# Mutations in a nanobody designed against an EthD family reductase

Target, an EthD family reductase: MPPWDVACYNCGRWRQRRQAWHCNCSDKLTGGRRMVKEMVLVKRKPGLSREEFIRQYEEVMAPLMLKHCPGIKKYARNYVRTKLMAPPGMEELEFDCITEVWYESKEAFKAFAEFAMSDQGKVIFDTEETFMDTSKTIAVLMEEKVT

Starting nanobody (residues are numbered sequentially along each chain): QVQLQESGGGLVMTGGSLRLSCAVSGRTDSIGIMAWFRQAPGKEREFVSGMNLNIGVTYSADSVKDRFTISRDKTKNTVYLQMNSLKPEDTAVYYCAAGKLTYGSRAGREDDYDYWGQGTQVTVSS

Backbone model:
């Protein structure tokens, strides 16, 4: 009688095995699949004002992303307002926005990654080049821990 | 600083299979994308199949996507192209290519690849 591995930790594991108590929240939110979180550090294109950068991101880029990546569950653009501190020699931040993308599943993330590798993904990167300094763009996958 | 060496090419009958290998050596720490390209006589070099090495995602040209599979063996530092159901139009010199994975890298964009192998001939006969 193999138990399904659900450690309900409230953490996105499906867990109705036997008498095991189950995390309720992640299963309800994702239908039993774990979400994938990506963060992107974005520097605006040299010479672009902060206001125009925001306008391009919100009015052009974000709708385009939602069109081509239906697996996005949450999409947040966090524009830097105030630098609180930085080490000496790092007075200029290498980003103006920290973008967060939550994909509904690993499969959804991989599907978009495949699209981005394809010739059809050219529209995404051509658009980014109009308002981002793509030479400074950094994308990472996150292992998120919350309290 | 990175060297690529292809092998596994040769003559095969229509409907046959071959597996190409690309051995990677040198300072490979910065290599994040690899691909196969091919060039038939009198034609421009074209993309065949590529892989993002950081996440294992692959992408193949429509003309080969149901017949060719790119893969790798991390323990041997080698990337493969499994070629099935070969057709005469697959006859070409096949090149292995490698590059850094930067934002905006695309599998089919030759300018994204810093290193290229010498090529291996694949000939598919009737």
């Amino acid at each position: 009688m193999p138990p399904w591995d659900v450690a309900c930790y409230n953490c996105g594991r499906w867990r109705q095995r036997r008498q095991a108590w189950h995390c309720n929240c992640s299963d309800k939110l994702t239908g039993g699949r774990r979400m994938v979180k990506e963060m992107v550090l974005v520097k605006r294109k040299p010479g672009l004002s902060r206001e125009e950068f925001i306008r391009q991101y919100e009015e052009v880029m974000a709708p385009l992303m939602l069109k081509h990546c239906p697996g996005i569950k949450k999409y947040a653009r966090n524009y830097v307002r105030t630098k609180l501190m930085a080490p000496p020699g790092m007075e200029e931040l290498e980003f103006d926005c920290i973008t967060e993308v939550w994909y509904e599943s690993k499969e959804a993330f991989k599907a978009f990654a495949e699209f981005a590798m394809s010739d059809q993904g050219k529209v995404i990167f051509d658009t980014e080049e109009t308002f981002m300094d793509t030479s400074k763009t950094i994308a990472v996958l996150m292992e998120e821990k919350v309290t | 600083q990175v060297q690529l060496q292809e092998s596994g090419g040769g003559l095969v009958m229509t409907g046959g299979s071959l597996r190409l290998s690309c051995a990677v050596s040198g300072r490979t720490d910065s290599i994040g994308i690899m691909a196969w390209f091919r060039q038939a006589p009198g034609k421009e070099r074209e993309f065949v199949s590529g892989m993002n090495l950081n996440i294992g995602v692959t992408y193949s040209a429509d003309s080969v996507k149901d017949r060719f599979t790119i893969s790798r063996d991390k323990t041997k530092n080698t990337v493969y192209l499994q070629m099935n159901s070969l057709k005469p139009e697959d006859t070409a010199v096949y090149y292995c290519a490698a590059g850094k994975l930067t934002y905006g890298s695309r599998a089919g964009r030759e300018d994204d690849y810093d290193y290229w192998g010498q090529g291996t001939q694949v000939t598919v006969s009737s």

All structures and outcomes described here are computed predictions, and none has been tested by experiment.

## Trial 1: Tyr103Asn

The starting design is the first reference. Its Tyr103, in CDR3, lies against the target's Phe125, Glu128 and Thr137 and hydrogen bonds to Glu128. With Tyr103Asn, the predicted association with the target seems to hold, and the reference stays.

Asn103 keeps the hydrogen bond and still meets the target's Phe125 and Thr137, which suggests that a small amide can do the essential work of the phenol.

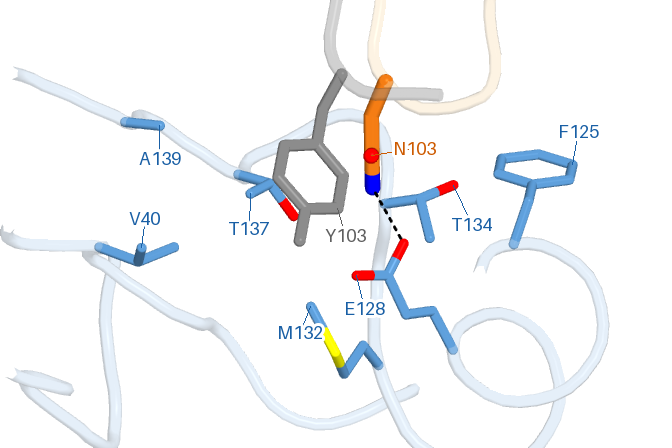
Tyr103Asn near target Phe125, Glu128 and Thr137, with the old side chain in gray, the new one in orange and target residues in blue. Here and below, any dashes link polar atoms that lie close in one sampled model; the text counts only contacts that most of the models share.

## Trial 2: Thr58Lys and Tyr103Leu

Thr58Lys changes a CDR2 residue that grazes the target's Glu114, and Tyr103Leu replaces the hydrogen-bond partner of the target's Glu128. The predicted effect on affinity is detrimental.

Lys58 remains peripheral. Leu103 rests against target Phe125, Glu128, Thr134 and Thr137, but its side chain cannot hydrogen bond. Elsewhere, the binder's Tyr59 shifts from target Ser118 to Glu114, its Val57 leaves target Ala113, and its Leu101 reaches target Met117. The missing hydrogen bond is a plausible cause, although the two mutations are not separated.

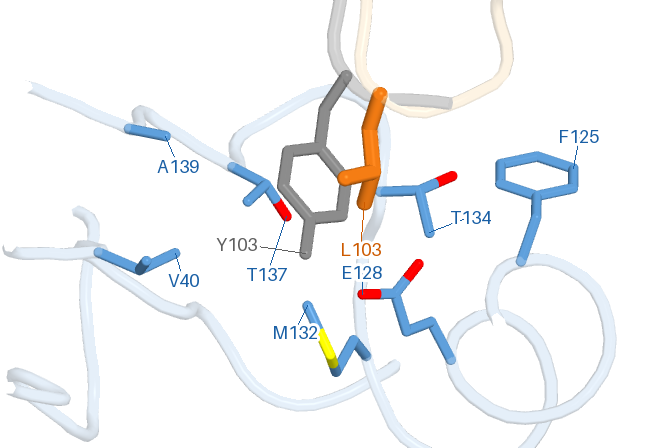
Tyr103Leu near target Phe125, Glu128, Thr134 and Thr137.

## Trial 3: Tyr103Met and Arg106Lys

Tyr103Met again replaces the tyrosine bonded to target Glu128, while Arg106Lys alters a CDR3 residue lying against target Lys122. Predicted binding strength for this variant seems lower than for the reference.

The binder cannot be placed reliably, so its contacts are unknown. Both mutations reduce the loop's capacity for hydrogen bonding, and either could contribute.

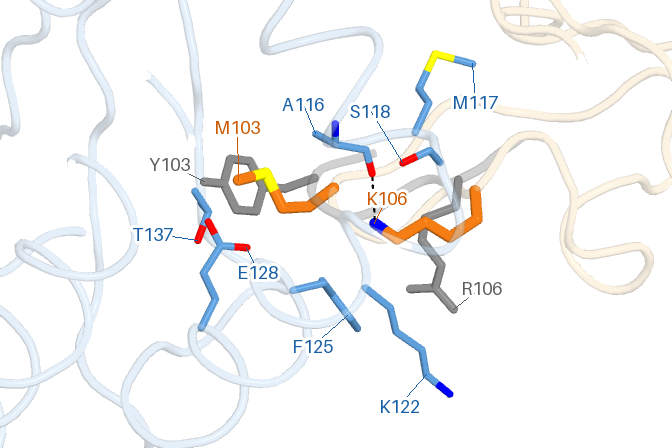
Tyr103Met and Arg106Lys near target Met117, Lys122, Phe125 and Glu128.

## Trial 4: Gly104Leu and Gly108Asp

The CDR3 residues Gly104 and Gly108 only brush the target's Phe125 and Met117, respectively. With Gly104Leu and Gly108Asp, the modelled association seems to deteriorate.

Leu104 contacts target Phe125 and Thr134, while Asp108 sits near the similarly charged target Asp119. The binder's Arg106 leaves target Lys122 for a salt bridge with that aspartate, and its Ala107 loses a main-chain hydrogen bond to target Met117. Charge repulsion or the loss of glycine flexibility may distort the loop enough to outweigh the added contacts.

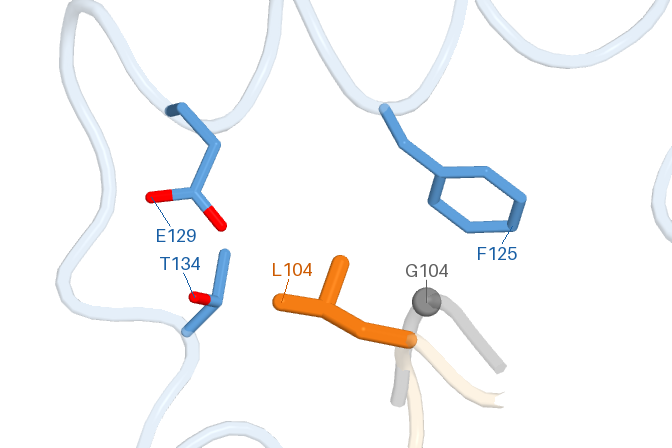
Gly104Leu near target Phe125, Glu129 and Thr134.

## Trial 5: Tyr103Ala and Arg106Glu

Tyr103Ala removes the ring that meets target Phe125, Glu128 and Thr137, and Arg106Glu reverses the charge beside target Lys122. The expected effect on affinity is strongly detrimental.

No dependable binding geometry emerges. Alanine gives up packing surface and a hydrogen-bond donor, and any attraction between glutamate and the target lysine apparently fails to make up for the two side chains removed.

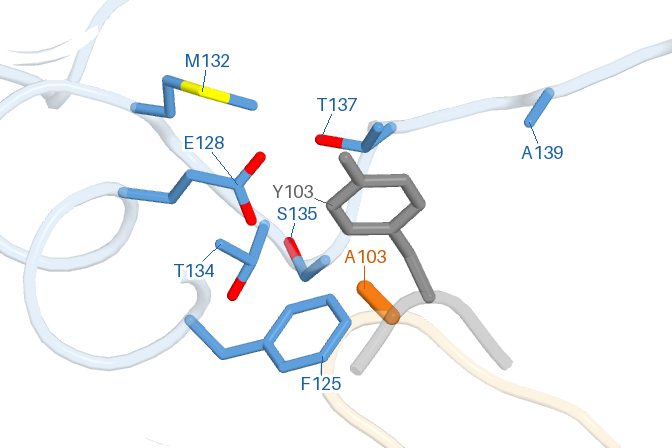
Tyr103Ala, overlaid on the reference pose, near target Phe125, Glu128 and Thr137.

## Trial 6: Tyr103Asn and Ala107Phe

Tyr103Asn, facing target Glu128, is now paired with Ala107Phe, at a CDR3 residue whose main chain hydrogen bonds to that of target Met117. Computed binding strength seems higher than for the reference, and this variant takes its place.

Phe107 keeps the main-chain bond and adds packing against the methionine, and Asn103 hydrogen bonds to both Glu128 and Thr137 of the target. The binder's Leu101 also meets target Met117, and its Ile55 gains a backbone hydrogen bond to target Lys110. Because Tyr103Asn alone is neutral, the gain probably depends on Phe107, whose aromatic ring suits a polarizable methionine side chain.

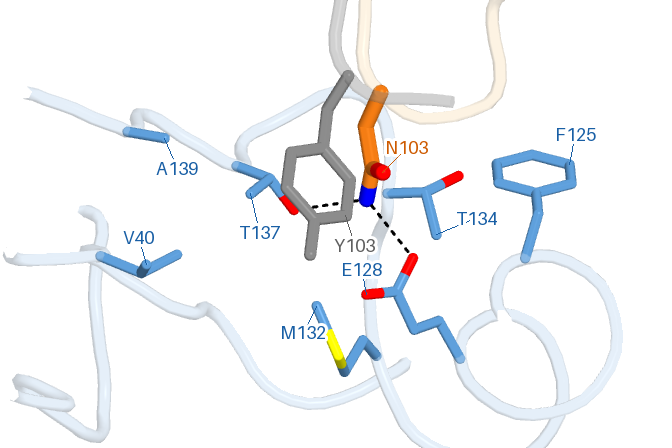
Tyr103Asn near target Phe125, Glu128 and Thr137.

## Trial 7: Ile55Arg and Val57Glu

In CDR2, Ile55 rests on the target's Phe109, and Val57 on the target's Lys110, Ala113 and Glu114. With Ile55Arg and Val57Glu, the predicted association seems to deteriorate sharply.

The binder's position becomes uncertain. Charged groups are costly to remove from water and probably make poor substitutes for aliphatic side chains against this helical surface.

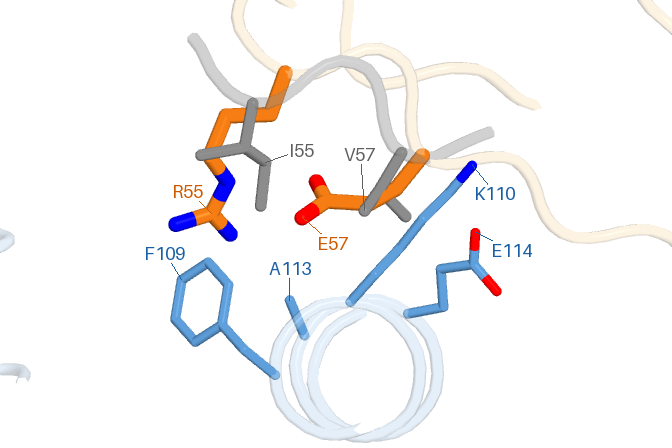
Ile55Arg and Val57Glu near target Phe109, Lys110, Ala113 and Glu114.

## Trial 8: Asn52Leu and Phe107Ile

Asn52Leu, in CDR2, and Phe107Ile both alter residues that press against target Met117. The computed effect on affinity is strongly detrimental.

Both new side chains still touch the methionine, but the main-chain bond from position 107 disappears, as does packing by the binder's Ile33 and Leu101. Its Asn103 leaves target Phe125 and bonds to the backbone of target Thr134. The site around the methionine appears to need a particular shape as well as hydrophobicity, though neither mutation can be singled out.

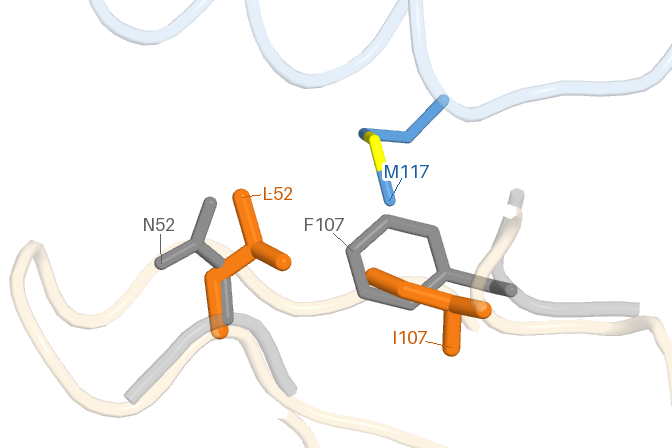
Asn52Leu and Phe107Ile around target Met117.

## Trial 9: Asn103Tyr and Gly104Phe

Asn103Tyr restores tyrosine where asparagine bonds to target Glu128 and Thr137, and Gly104Phe adds a ring where glycine skims target Phe125. Modelled binding strength seems lower than for the reference.

The two rings cover a wider target surface, including Val40, Met132 and Ala139, but the hydrogen bond to Thr137 is lost. The binder's Arg106 moves from target Lys122 to Phe125, and its Leu101 leaves target Met117. The added bulk may displace the rest of CDR3.

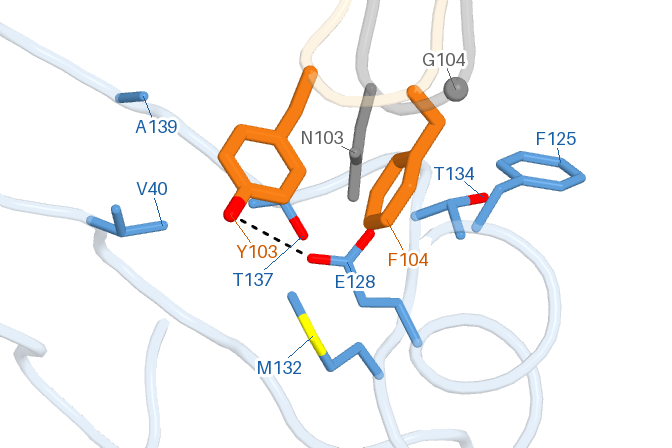
Asn103Tyr and Gly104Phe near target Val40, Phe125, Glu128, Met132 and Thr137.

## Trial 10: Gly104Ser

The binder's Gly104, in marginal contact with target Phe125, is now changed alone. With Gly104Ser, the predicted association seems to deteriorate greatly.

Ser104 settles against the phenylalanine, while the neighbouring Asn103 loses its hydrogen bond to target Glu128 and gains one to the backbone of target Thr134. Even a small side chain appears to redirect the loop, perhaps because its conformation requires glycine.

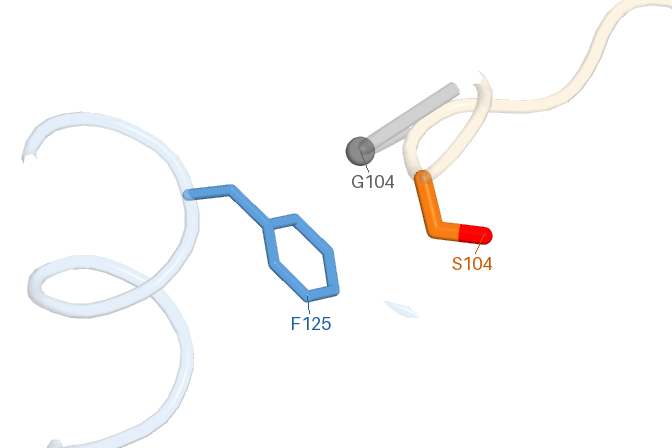
Gly104Ser beside target Phe125.

## Trial 11: Ile55Glu

Ile55Glu changes the residue that lies on target Phe109 and makes a backbone hydrogen bond to target Lys110. The predicted effect on affinity is severely detrimental.

The modelled complex is too uncertain to assign contacts. Together with trial 7, the result suggests that the target phenylalanine favors a nonpolar partner over a charged one.

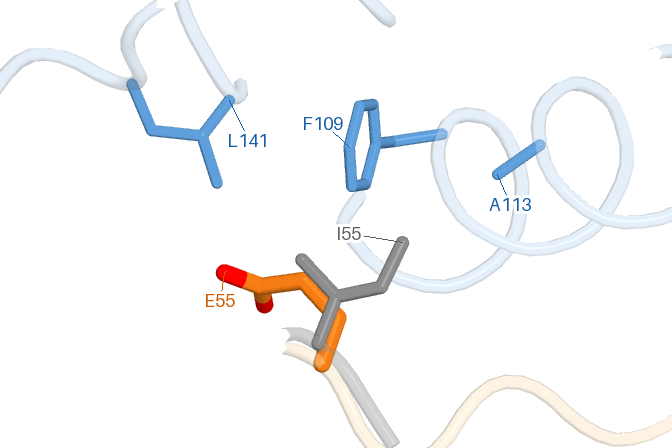
Ile55Glu near target Phe109, Ala113 and Leu141.

## Trial 12: Leu101Ile

Leu101Ile moves the branch point of a CDR3 side chain that contacts target Met117. Predicted binding strength seems higher than for the reference, and the mutation is carried forward.

Ile101 only grazes the methionine, so the contacts do not explain the gain. A beta-branched residue might steady the loop.

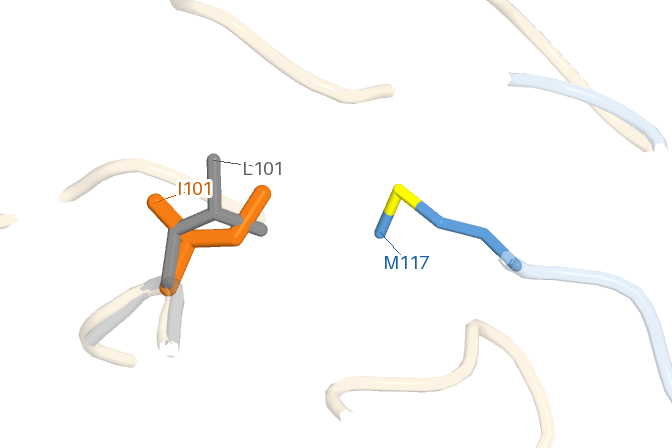
Leu101Ile beside target Met117.

## Trial 13: Thr58Ala

The binder's Thr58 makes only glancing contact with target Glu114. With Thr58Ala, the computed association seems to hold, and the reference keeps threonine.

Ala58 is equally peripheral, suggesting that the threonine hydroxyl contributes little.

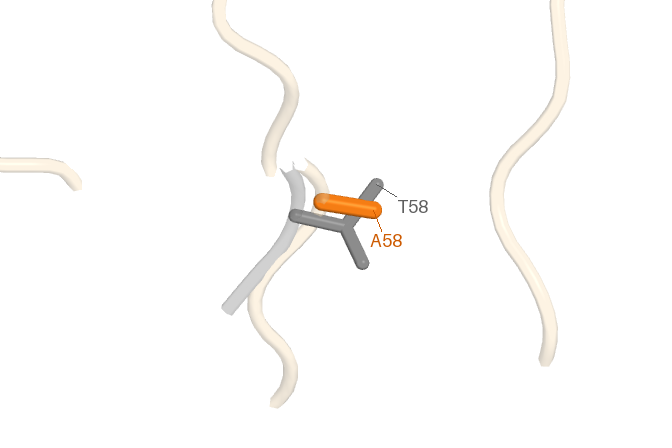
Thr58Ala, with no target residue near enough to be drawn.

## Trial 14: Arg106Lys

Arg106Lys, now made alone, replaces a side chain that lies along target Met117 and Lys122 in the reference. The expected effect on affinity is strongly detrimental.

Lys106 keeps contact with the target lysine but not with the methionine. Since the charge is unchanged, arginine's reach and flat guanidinium group are probably what matter.

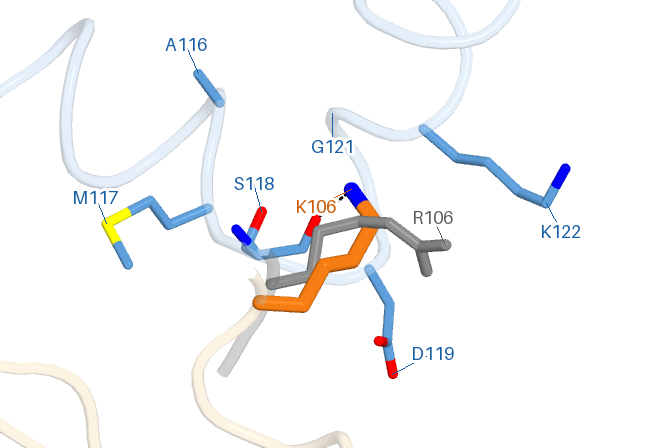
Arg106Lys near target Met117, Asp119 and Lys122.

## Trial 15: Tyr59Lys and Ser105Gly

Tyr59Lys replaces a CDR2 ring resting on target Glu114 and Ser118, and Ser105Gly trims a CDR3 residue at the edge of target Met117. Computed binding strength seems far lower than for the reference.

No reliable placement is obtained. Lost aromatic packing, a looser CDR3 or both could be responsible.

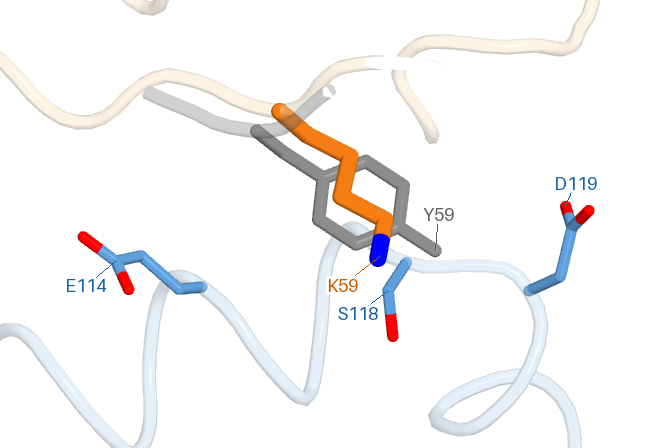
Tyr59Lys near target Glu114, Ser118 and Asp119.

## Trial 16: Val57Glu and Asn103Tyr

The binder's Val57 contacts target Lys110 and Glu114, while its Asn103 meets target Phe125 and Thr134 and bonds to Glu128 and Thr137. With Val57Glu and Asn103Tyr, the modelled association seems to deteriorate sharply.

Glu57 still touches target Lys110 but brings negative charge close to Glu114, and the binder's Ile55 loses its backbone hydrogen bond. Tyr103 keeps the bond to target Glu128 but loses the Thr137 bond and the Phe125 contact. Repulsion is a likely factor, although the tyrosine may share the cost.

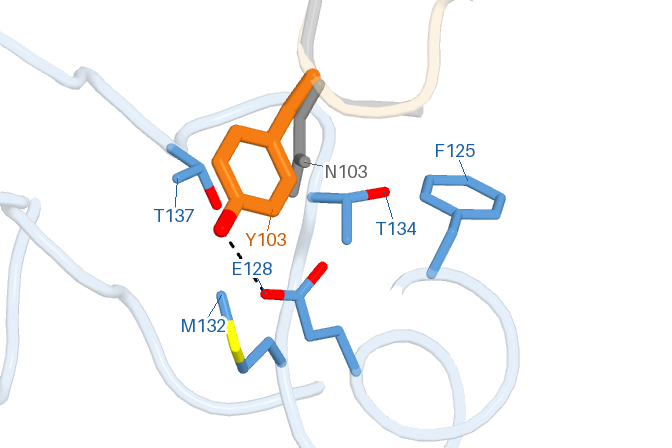
Asn103Tyr near target Phe125, Glu128, Thr134 and Thr137.

## Trial 17: Gly56Asp and Ser105Thr

Gly56Asp alters a CDR2 residue with no persistent target contact, and Ser105Thr adds a methyl group at the fringe of target Met117. The predicted effect on affinity is beneficial, and both mutations enter the reference.

Asp56 only brushes target Lys110, and Thr105 remains marginal, so direct contacts explain little. Attraction to the lysine or stiffer loops may help, but neither mutation can be credited alone.

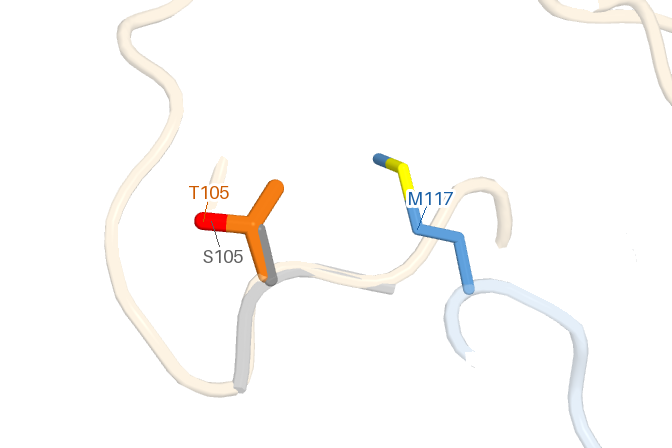
Ser105Thr beside target Met117.

## Trial 18: Val57Ile and Thr58Gly

Val57Ile enlarges the residue lying on target Lys110 and Glu114, and Thr58Gly removes a side chain that skims the latter. Predicted binding strength seems level with the reference, which is retained.

Ile57 additionally reaches target Ala113, and Gly58 stays peripheral. Both changes may be tolerated, or small opposing effects may cancel.

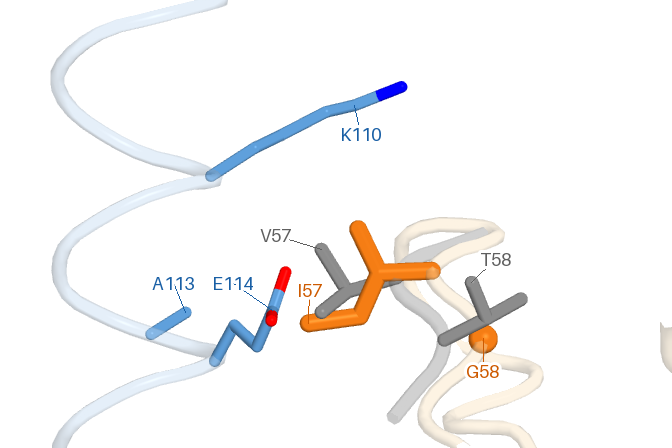
Val57Ile and Thr58Gly near target Lys110, Ala113 and Glu114.

## The design with Gly56Asp, Leu101Ile, Tyr103Asn, Ser105Thr and Ala107Phe

The best design overall is the variant from trial 17: QVQLQESGGGLVMTGGSLRLSCAVSGRTDSIGIMAWFRQAPGKEREFVSGMNLNIDVTYSADSVKDRFTISRDKTKNTVYLQMNSLKPEDTAVYYCAAGKITNGTRFGREDDYDYWGQGTQVTVSS

It is predicted to bind far more strongly than the starting nanobody, and its interface is modelled with confidence.

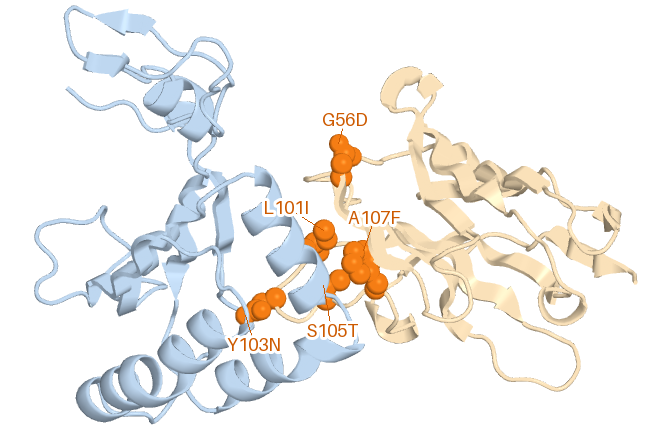
The final complex, with the target in pale blue, the binder in pale orange and side chains that differ from the start as orange spheres.

The predictions favor a binder that surrounds the target's Met117, using Ile33 from CDR1, Asn52 from CDR2, and Arg106 and Phe107 from CDR3. Position 107 appears best served by an aromatic ring with its main-chain hydrogen bond intact, and position 106 by arginine, which also reaches target Lys122. At binder position 103, a hydrogen-bond donor for target Glu128 is preferred, with asparagine also able to engage Thr137, and glycine is favored at 104.

In CDR2, the predictions favor aliphatic side chains at 55 and 57, against target Phe109, Lys110 and Glu114, and retaining tyrosine at 59, while position 58 appears permissive. At the binder's margins they favor isoleucine at 101 and the pairing of Asp56 with Thr105. They argue against charge at 55, acidic residues near the target's Glu114 or Asp119, lysine at 106, and side chains at 104 that add contact while disturbing the neighbouring hydrogen bonds.